Designing a minibinder against Rhodococcus flavodoxin

This site poses a problem of mixed chemistry: a helical face on Rhodococcus flavodoxin offers aromatic and small nonpolar side chains, ringed by acidic ones. A binder has to cover the greasy part while leaving the carboxylates with water or polar partners. All structures and binding outcomes here were computed predictions, and none was measured in an experiment.

Target: MTVLVVAGSNRGVTHQVAEVIAESLGRRDIEVTLGEVGDLDRVVEFEAVIIGSGAESGKWPAEAGELCRRYADALTQQQVWLFSAPVEENSAIRGEVEVPELLAALAARDHKYFPSPDPDEVMAWTSFIADELEGNS

Starting 85-residue binder: MRTLTVRDLEALGLDLERIVEAKERDTSSMPRVGGLLFHASDPESPHFFILYAYDKETGRTYRFRVRLSPEDAERYERLRERFRR

Modelled complex:
């Protein structure tokens, strides 16, 4: 079982969540690549993809939405999960793409916004994903 | 997979509004009851949604189907629209 975890253009909190997700999947003996945006060129090599972005009022930045659109044909063939993290106060990042629209466009299985983030919530959500991938639920 | 009703959620200390708010609103945390963290998936059907629970002490997960009556399904959708604003 191989999983790609990618945080979009936002390095801070979004990347930290991606790190926790990757670490948590690894403890379940799931083979994980904590990747960069460029690794989406190889999405067909993974059985599942988890994509995160900073979000403002339920919306992802245009750049993150454009990335999802660019790879949608490949992503819809895989199991996809989306997560969102807070955008830093006074950030120039502006939400433009509605998360529900992204879920539909990618045929994504689920989305979760992590408001703080709380590591317990990240681990819980990741555990649900791991169960789905292993068929344990 | 065990199937629950919305009334069963209330017996667990949850309710539909709390679950939907946590799912849709950026500022909301996962509902917590008795050491369990709860998360709903988006429904593939207007008739149910999937509810997950995680016990941080044991690492165990639980998965339930929550059946929605027609009235509850309408309420679910109204709540989603409200919280997405």
């Amino acid at each position: 079982m191989t999983v790609l975890v990618v945080a979009g253009s936002n390095r801070g909190v979004t990347h930290q969540v991606a790190e926790v997700i990757a670490e948590s999947l690894g403890r379940r003996d799931i083979e994980v690549t904590l990747g960069e945006v460029g690794d989406l060129d190889r999405v067909v090599e993974f059985e599942a993809v988890i994509i995160g972005s900073g979000a403002e009022s339920g919306k992802w930045p245009a750049e993150a939405g454009e990335l999802c659109r660019r790879y949608a044909d490949a992503l819809t063939q895989q199991q996809v999960w989306l997560f969102s993290a807070p955008v830093e106060e006074n950030s120039a990042i502006r939400g433009e793409v509605e998360v529900p629209e992204l879920l539909a466009a990618l045929a994504a299985r689920d989305h979760k916004y992590f408001p703080s983030p709380d590591p317990d919530e990240v681990m819980a959500w990741t555990s649900f994903i791991a169960d789905e991938l292993e068929g344990n639920s | 997979m065990r199937t629950l009703t919305v009334r069963d959620l209330e017996a667990l200390g949850l309710d539909l509004e709390r679950i939907v708010e946590a799912k849709e609103r950026d500022t909301s945390s996962m509902p917590r009851v008795g050491g369990l963290l709860f998360h709903a998936s988006d429904p593939e059907s207007p008739h149910f949604f999937i509810l997950y629970a995680y016990d941080k002490e044991t690492g165990r997960t639980y998965r339930f189907r929550v059946r929605l009556s027609p009235e509850d399904a309408e309420r679910y959708e109204r709540l989603r629209e409200r919280f997405r604003r």

Every substitution was in the binder, and each design was built from and compared with the running best, initially the starting sequence.

1. The first design combined M30->L, D42->W and R84->V. Loop residue M30 had nestled against target K112, E121, A124 and W125, its backbone hydrogen-bonding to E121. D42 had grazed target L103 and D110, and R84 target P100. The modelled interaction got weaker. None of the replacements kept a steady contact, although binder S29 gained a hydrogen bond to target E121 and R32 a salt bridge to D120. Branched leucine may have fitted less well than flexible methionine, but it was not tested alone.

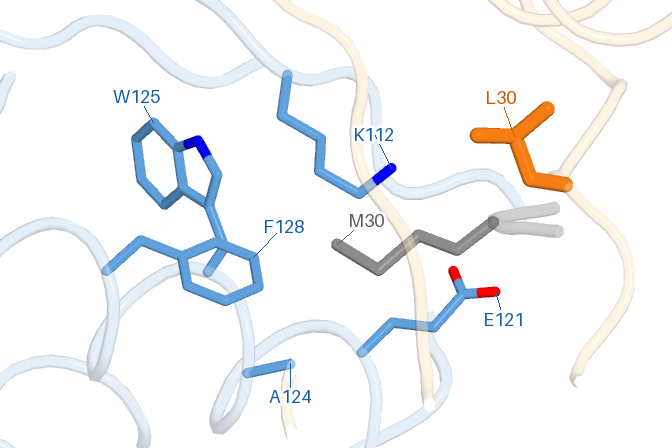
M30->L near target K112, E121, A124 and W125, with the old side chain gray, the new one orange and target residues blue. The close-ups each come from a single predicted structure, whose polar contacts are dashed; the description keeps to bonds found in a majority of the models.

2. A22->G removed a methyl group in the second helix that had only brushed target K112. The calculation strongly disfavored it, giving no reliable bound arrangement. So faint a contact hardly explains that; glycine may instead have destabilized the helix.

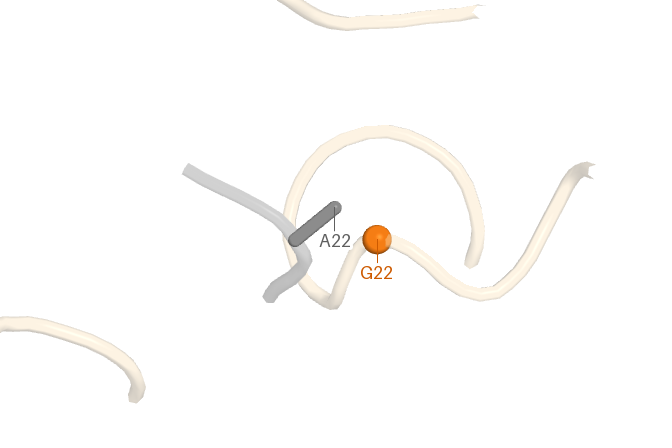
A22->G overlaid on the earlier pose, with no target residue close enough to show.

3. R32->K, Y52->F and R63->Y came together. Loop residue R32 had formed a salt bridge with target D118. On the strands, Y52 had rested on target F128 and hydrogen-bonded to E132, while R63 had paired with E132 and touched S137. This design was far inferior by the score and could not be placed with confidence. Removing both the hydroxyl and the charge that served E132 was a possible cause.

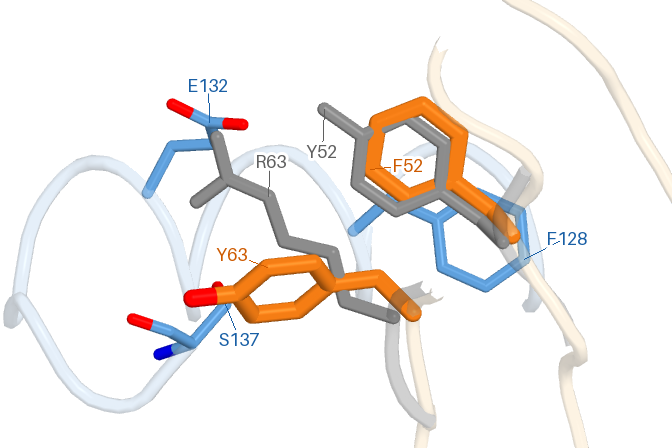
R63->Y and Y52->F overlaid on the earlier pose, beside target F128, E132 and S137.

4. A22->V enlarged the helix residue near target K112, while Y52->E and R63->A replaced the partners of target E132. Binding was predicted to suffer greatly, and no dependable complex emerged. Glutamate would have faced another acid just as the neighboring positive charge disappeared, which suggests repulsion.

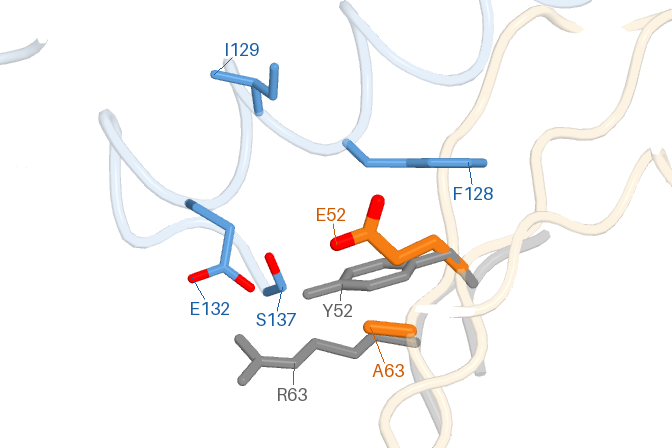
Y52->E and R63->A overlaid on the earlier pose, near target F128, E132 and S137.

5. Next came D42->E, Y54->E and R63->Q. D42 had been marginal and R63 had paired with target E132, while Y54, on the second strand, had covered target A124, S127 and F128. The modelled interaction became much weaker, with the binder's position uncertain. A carboxylate would probably be a poor cover for that largely nonpolar patch, though the loss of R63 could also have mattered.

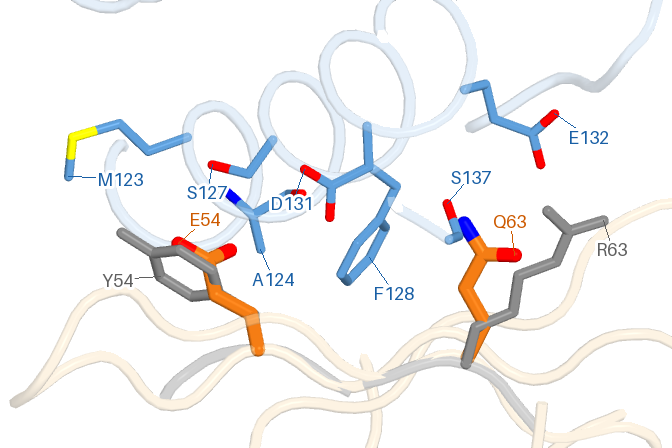
Y54->E and R63->Q overlaid on the earlier pose, near target A124, S127, F128 and E132.

6. This design carried K23->R, A53->L and R63->E. Helix residue K23 had bridged to target D110 and hydrogen-bonded to the H111 backbone, A53 had skimmed target F128, and R63 had paired with E132. It was heavily disfavored by the calculation and yielded no trustworthy placement. Reversing the charge beside E132 was a plausible liability, as was crowding from leucine.

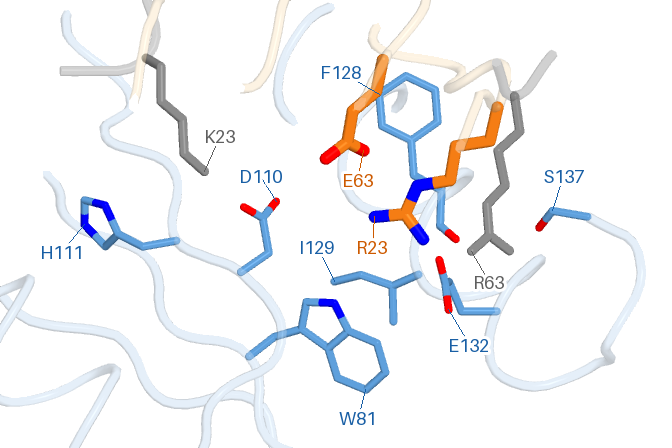
R63->E and K23->R overlaid on the earlier pose, near target D110, H111, E132 and S137.

7. D26->E accompanied Y52->W and R63->Q, which again altered the partners of target E132. Loop residue D26 had hydrogen-bonded to the target backbone at S57 and G58 and touched Y113. The combination was predicted to impair binding severely, leaving the arrangement unresolved. The longer acid may have overshot its backbone partners, or the changes around E132 may have been responsible.

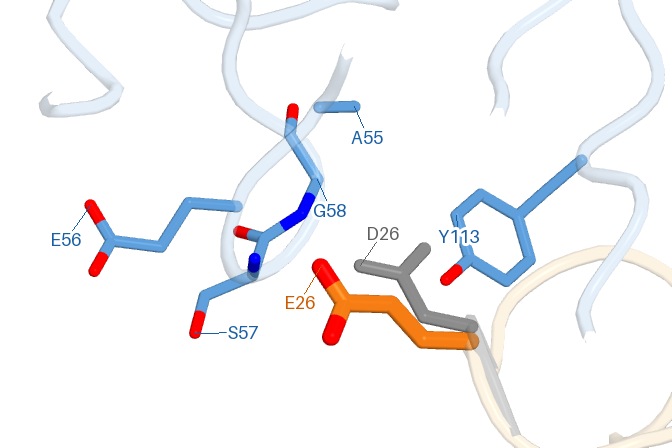
D26->E overlaid on the earlier pose, beside target S57, G58 and Y113.

8. H39->Q changed a first-strand residue that had hydrogen-bonded to target D110 and lain against K112, W125 and F128. It was superior by the score and became the running best. Glutamine kept the D110 bond and the F128 contact, and binder Y54 now reached target M123. Several interactions disappeared, including binder D26's bond to target S57 and binder R63's salt bridge to E132. The contacts do not readily explain the gain; perhaps a flexible amide let the sheet settle better than a ring did.

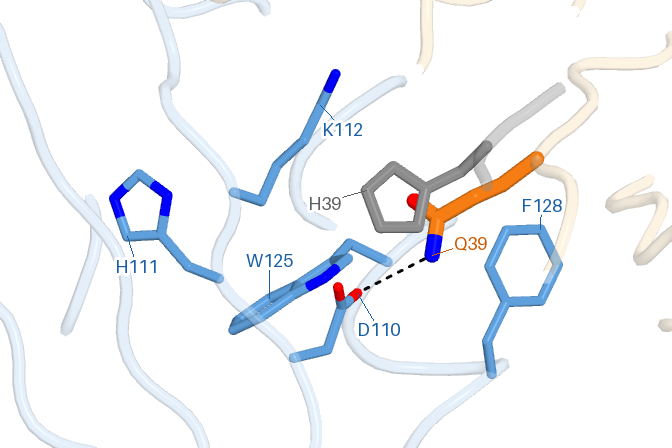
H39->Q among target D110, K112, W125 and F128.

9. K23->R, D42->R and Y52->R were introduced together. In the running best, K23 and D42 had no persistent contacts, while Y52 still met target F128 and E132. The calculation favored this design, and all three were carried forward. R23 formed a salt bridge with target D110, although binder Q39 lost its bond there. R52 lay against target F128, hydrogen-bonded to its backbone and paired with E132, while R42 found no steady partner. Arginine's long chain and positive tip plausibly suited an aromatic ring beside an acid, but no substitution could take sole credit.

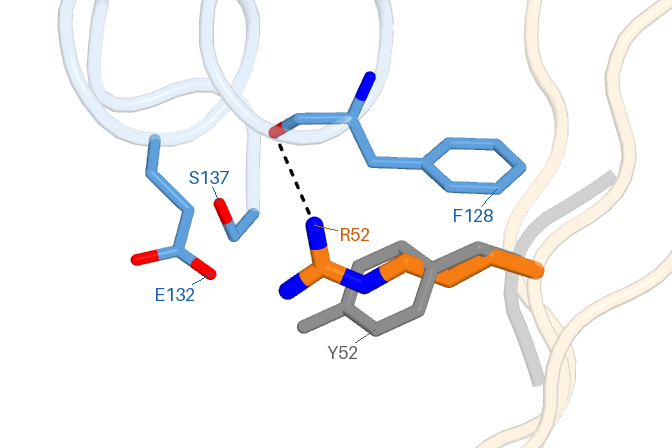
Y52->R beside target F128, E132 and S137.

10. S28->G trimmed a loop residue that had lightly touched target K112. Predicted binding was essentially unchanged, so serine stayed. Glycine made the same faint contact, suggesting that the hydroxyl contributed little.

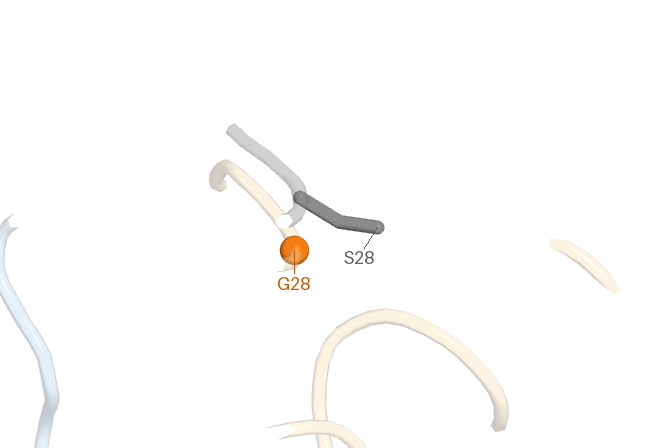
S28->G, with no target residue near enough to draw.

11. T27->G and S28->E changed loop residues that had grazed target Y113 and K112, respectively, and R82->Y changed a third-helix residue without lasting contacts. The modelled interaction got stronger, making this the running best. G27 brushed target Y113 and P115, E28 still only skimmed K112, and Y82 remained unengaged; binder R52 lost its backbone hydrogen bond. These contacts leave the gain unexplained, though loop flexibility or attraction to K112 might have helped.

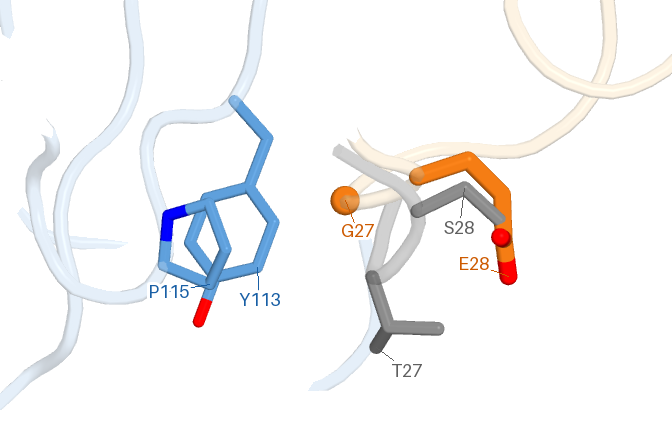
T27->G and S28->E near target Y113 and P115.

12. The substitutions were S29->F, K56->R and R63->T. S29 had brushed target E121, loop residue K56 had paired with target D120, and R63 had touched S137. By the score, the result was far inferior. R56 preserved the salt bridge and binder G27 gained a backbone bond to target K112, but F29 made only glancing contacts, T63 disengaged and binder D26 lost target Y113. A disturbed loop or the shortened residue 63 may have been responsible.

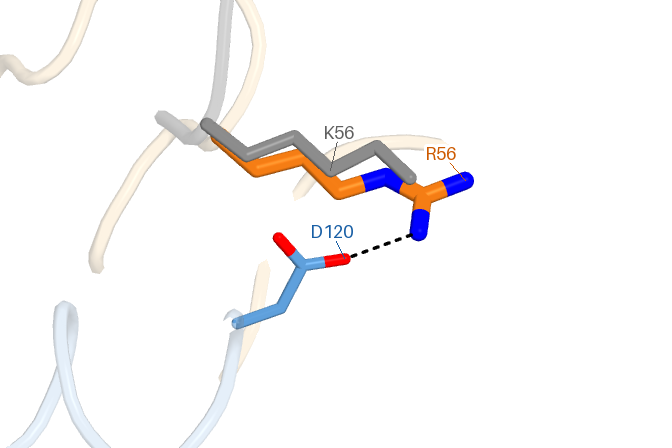
K56->R beside target D120.

13. R23->H and K56->H replaced the partners of target D110 and D120, and L37->A shortened a first-strand residue lying against target D120, E121 and A124. The calculation disfavored this by a wide margin. Both salt bridges vanished, although H56 still touched D120, and A37 merely grazed target F128. Short, mostly neutral histidines probably served the acids poorly, while alanine left leucine's patch uncovered.

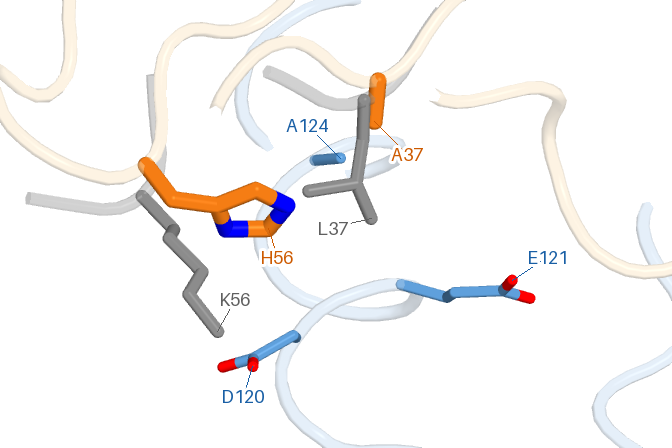
L37->A and K56->H near target D120, E121 and A124.

14. R23->H was combined with M30->N and Y54->M. R23 had paired with target D110, M30 had sat by target A124 and W125, and Y54 had spanned M123, A124, S127 and F128. The modelled interaction weakened sharply, with no credible placement. Losing a charge, a nonpolar chain and a broad ring together likely removed too much support.

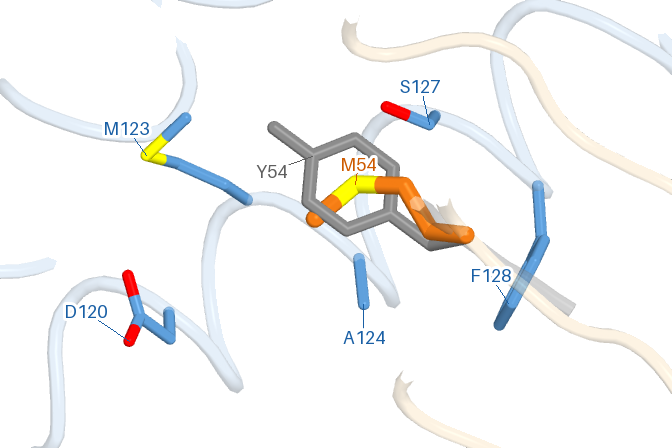
Y54->M against target M123, A124, S127 and F128.

15. G27->L, Q39->W and T61->M each added bulk. G27 had skimmed target Y113 and P115, and Q39 had touched F128. T61, on the third strand, had contacted target S127 and F128 and hydrogen-bonded to D131. A large loss of binding was predicted, and the complex was poorly defined. Crowding or removal of the threonine hydroxyl could have been the cause.

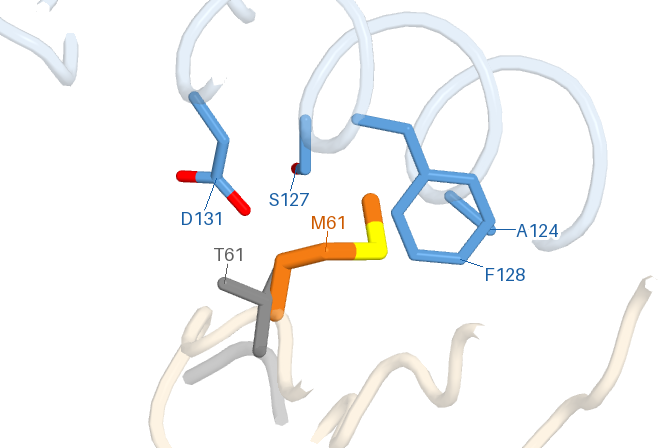
T61->M overlaid on the earlier pose, near target S127, F128 and D131.

16. Q39->H restored the original residue where glutamine had rested against target F128. This design was inferior by the score. Histidine kept F128, added target W125 and hydrogen-bonded to D110, and binder R23 gained a bond to the target H111 backbone. Glutamine was thus favored in both backgrounds despite touching less, for reasons the contacts do not reveal.

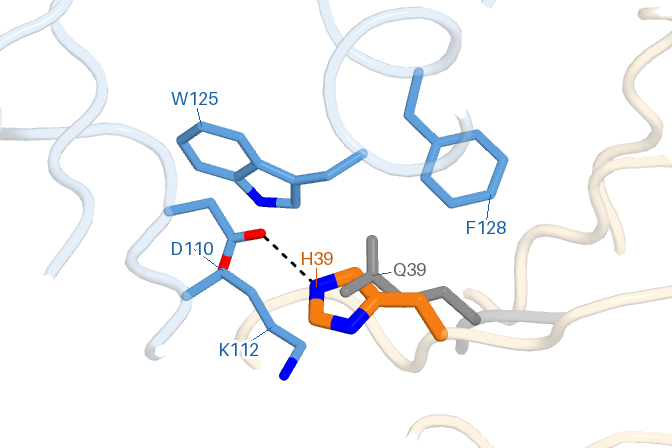
Q39->H among target D110, K112, W125 and F128.

17. L37->M, R42->Y and R52->M were tried together. L37 had covered target D120, E121 and A124, R42 had grazed D110, and R52 had engaged F128 and E132. The set was predicted to impair binding. M37 kept leucine's partners, Y42 leaned on target L103 and D110, and binder Q39 regained its D110 bond. However, M52 retained only F128, and binder M30 lost target K112. The missing E132 salt bridge was a likely contributor.

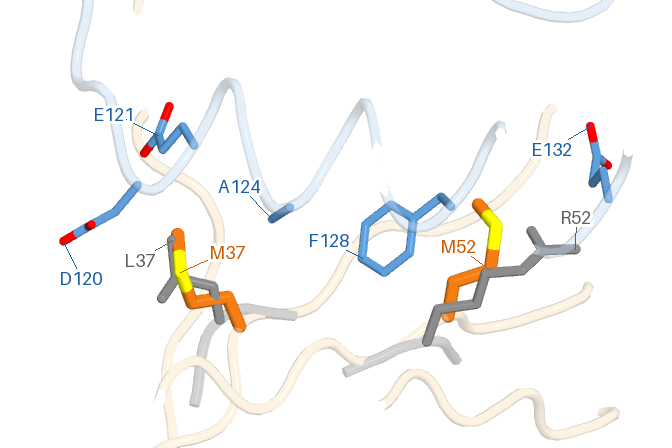
L37->M and R52->M near target D120, E121, A124, F128 and E132.

18. E28->Q, M30->K and K56->E altered loop charges. E28 had brushed target K112, M30 had lain against K112, E121, A124 and W125, and K56 had paired with D120. The calculation strongly disfavored the design and could not settle on a placement. Lysine near target K112 and glutamate facing D120 would both invite repulsion.

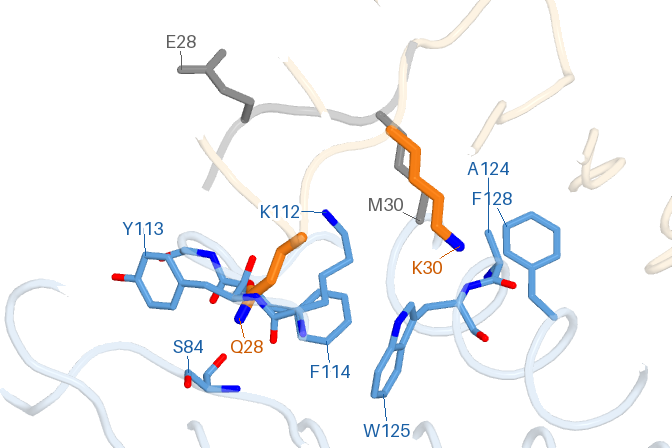
M30->K and E28->Q overlaid on the earlier pose, near target K112, A124 and W125.

The overall best was design 11, carrying K23->R, T27->G, S28->E, H39->Q, D42->R, Y52->R and R82->Y. It was far superior to the start by the score, with a confidently predicted interface.

Final sequence: MRTLTVRDLEALGLDLERIVEARERDGESMPRVGGLLFQASRPESPHFFILRAYDKETGRTYRFRVRLSPEDAERYERLREYFRR

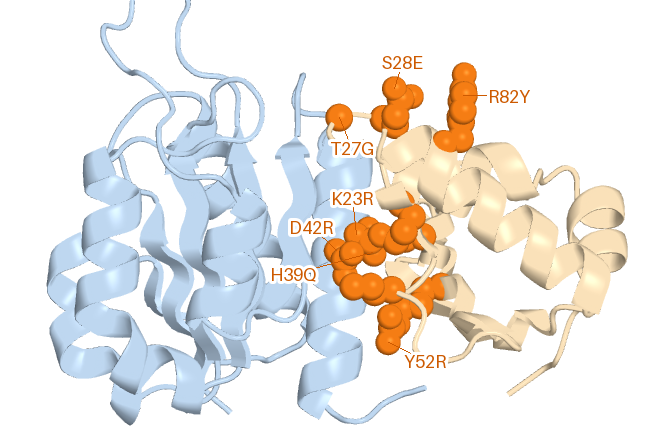
The final complex, with the target pale blue, the binder pale orange and side chains differing from the start as orange spheres.

The predictions favor nonpolar cover over the target's helical face: binder M30 against A124 and W125, L37 beside A124, and aromatic Y54 across M123 to F128. Around it, they favor long positive side chains facing the target's acids, with binder R23 at D110, R32 at D118, K56 at D120 and R52 at E132, the last also lying on F128. Binder T61 supplies a compact hydrogen-bond partner for target D131, and D26 rests against Y113.

The clearest single preferences were glutamine over histidine at binder position 39 and alanine over glycine at 22. Keeping R63 also looks prudent, since every design replacing it fared far worse, although always with other substitutions. On that same kind of combined evidence, the predictions argue against acids facing target acids, shrinking or polarizing the nonpolar cover, and adding bulk at binder positions 27, 39 and 61 together.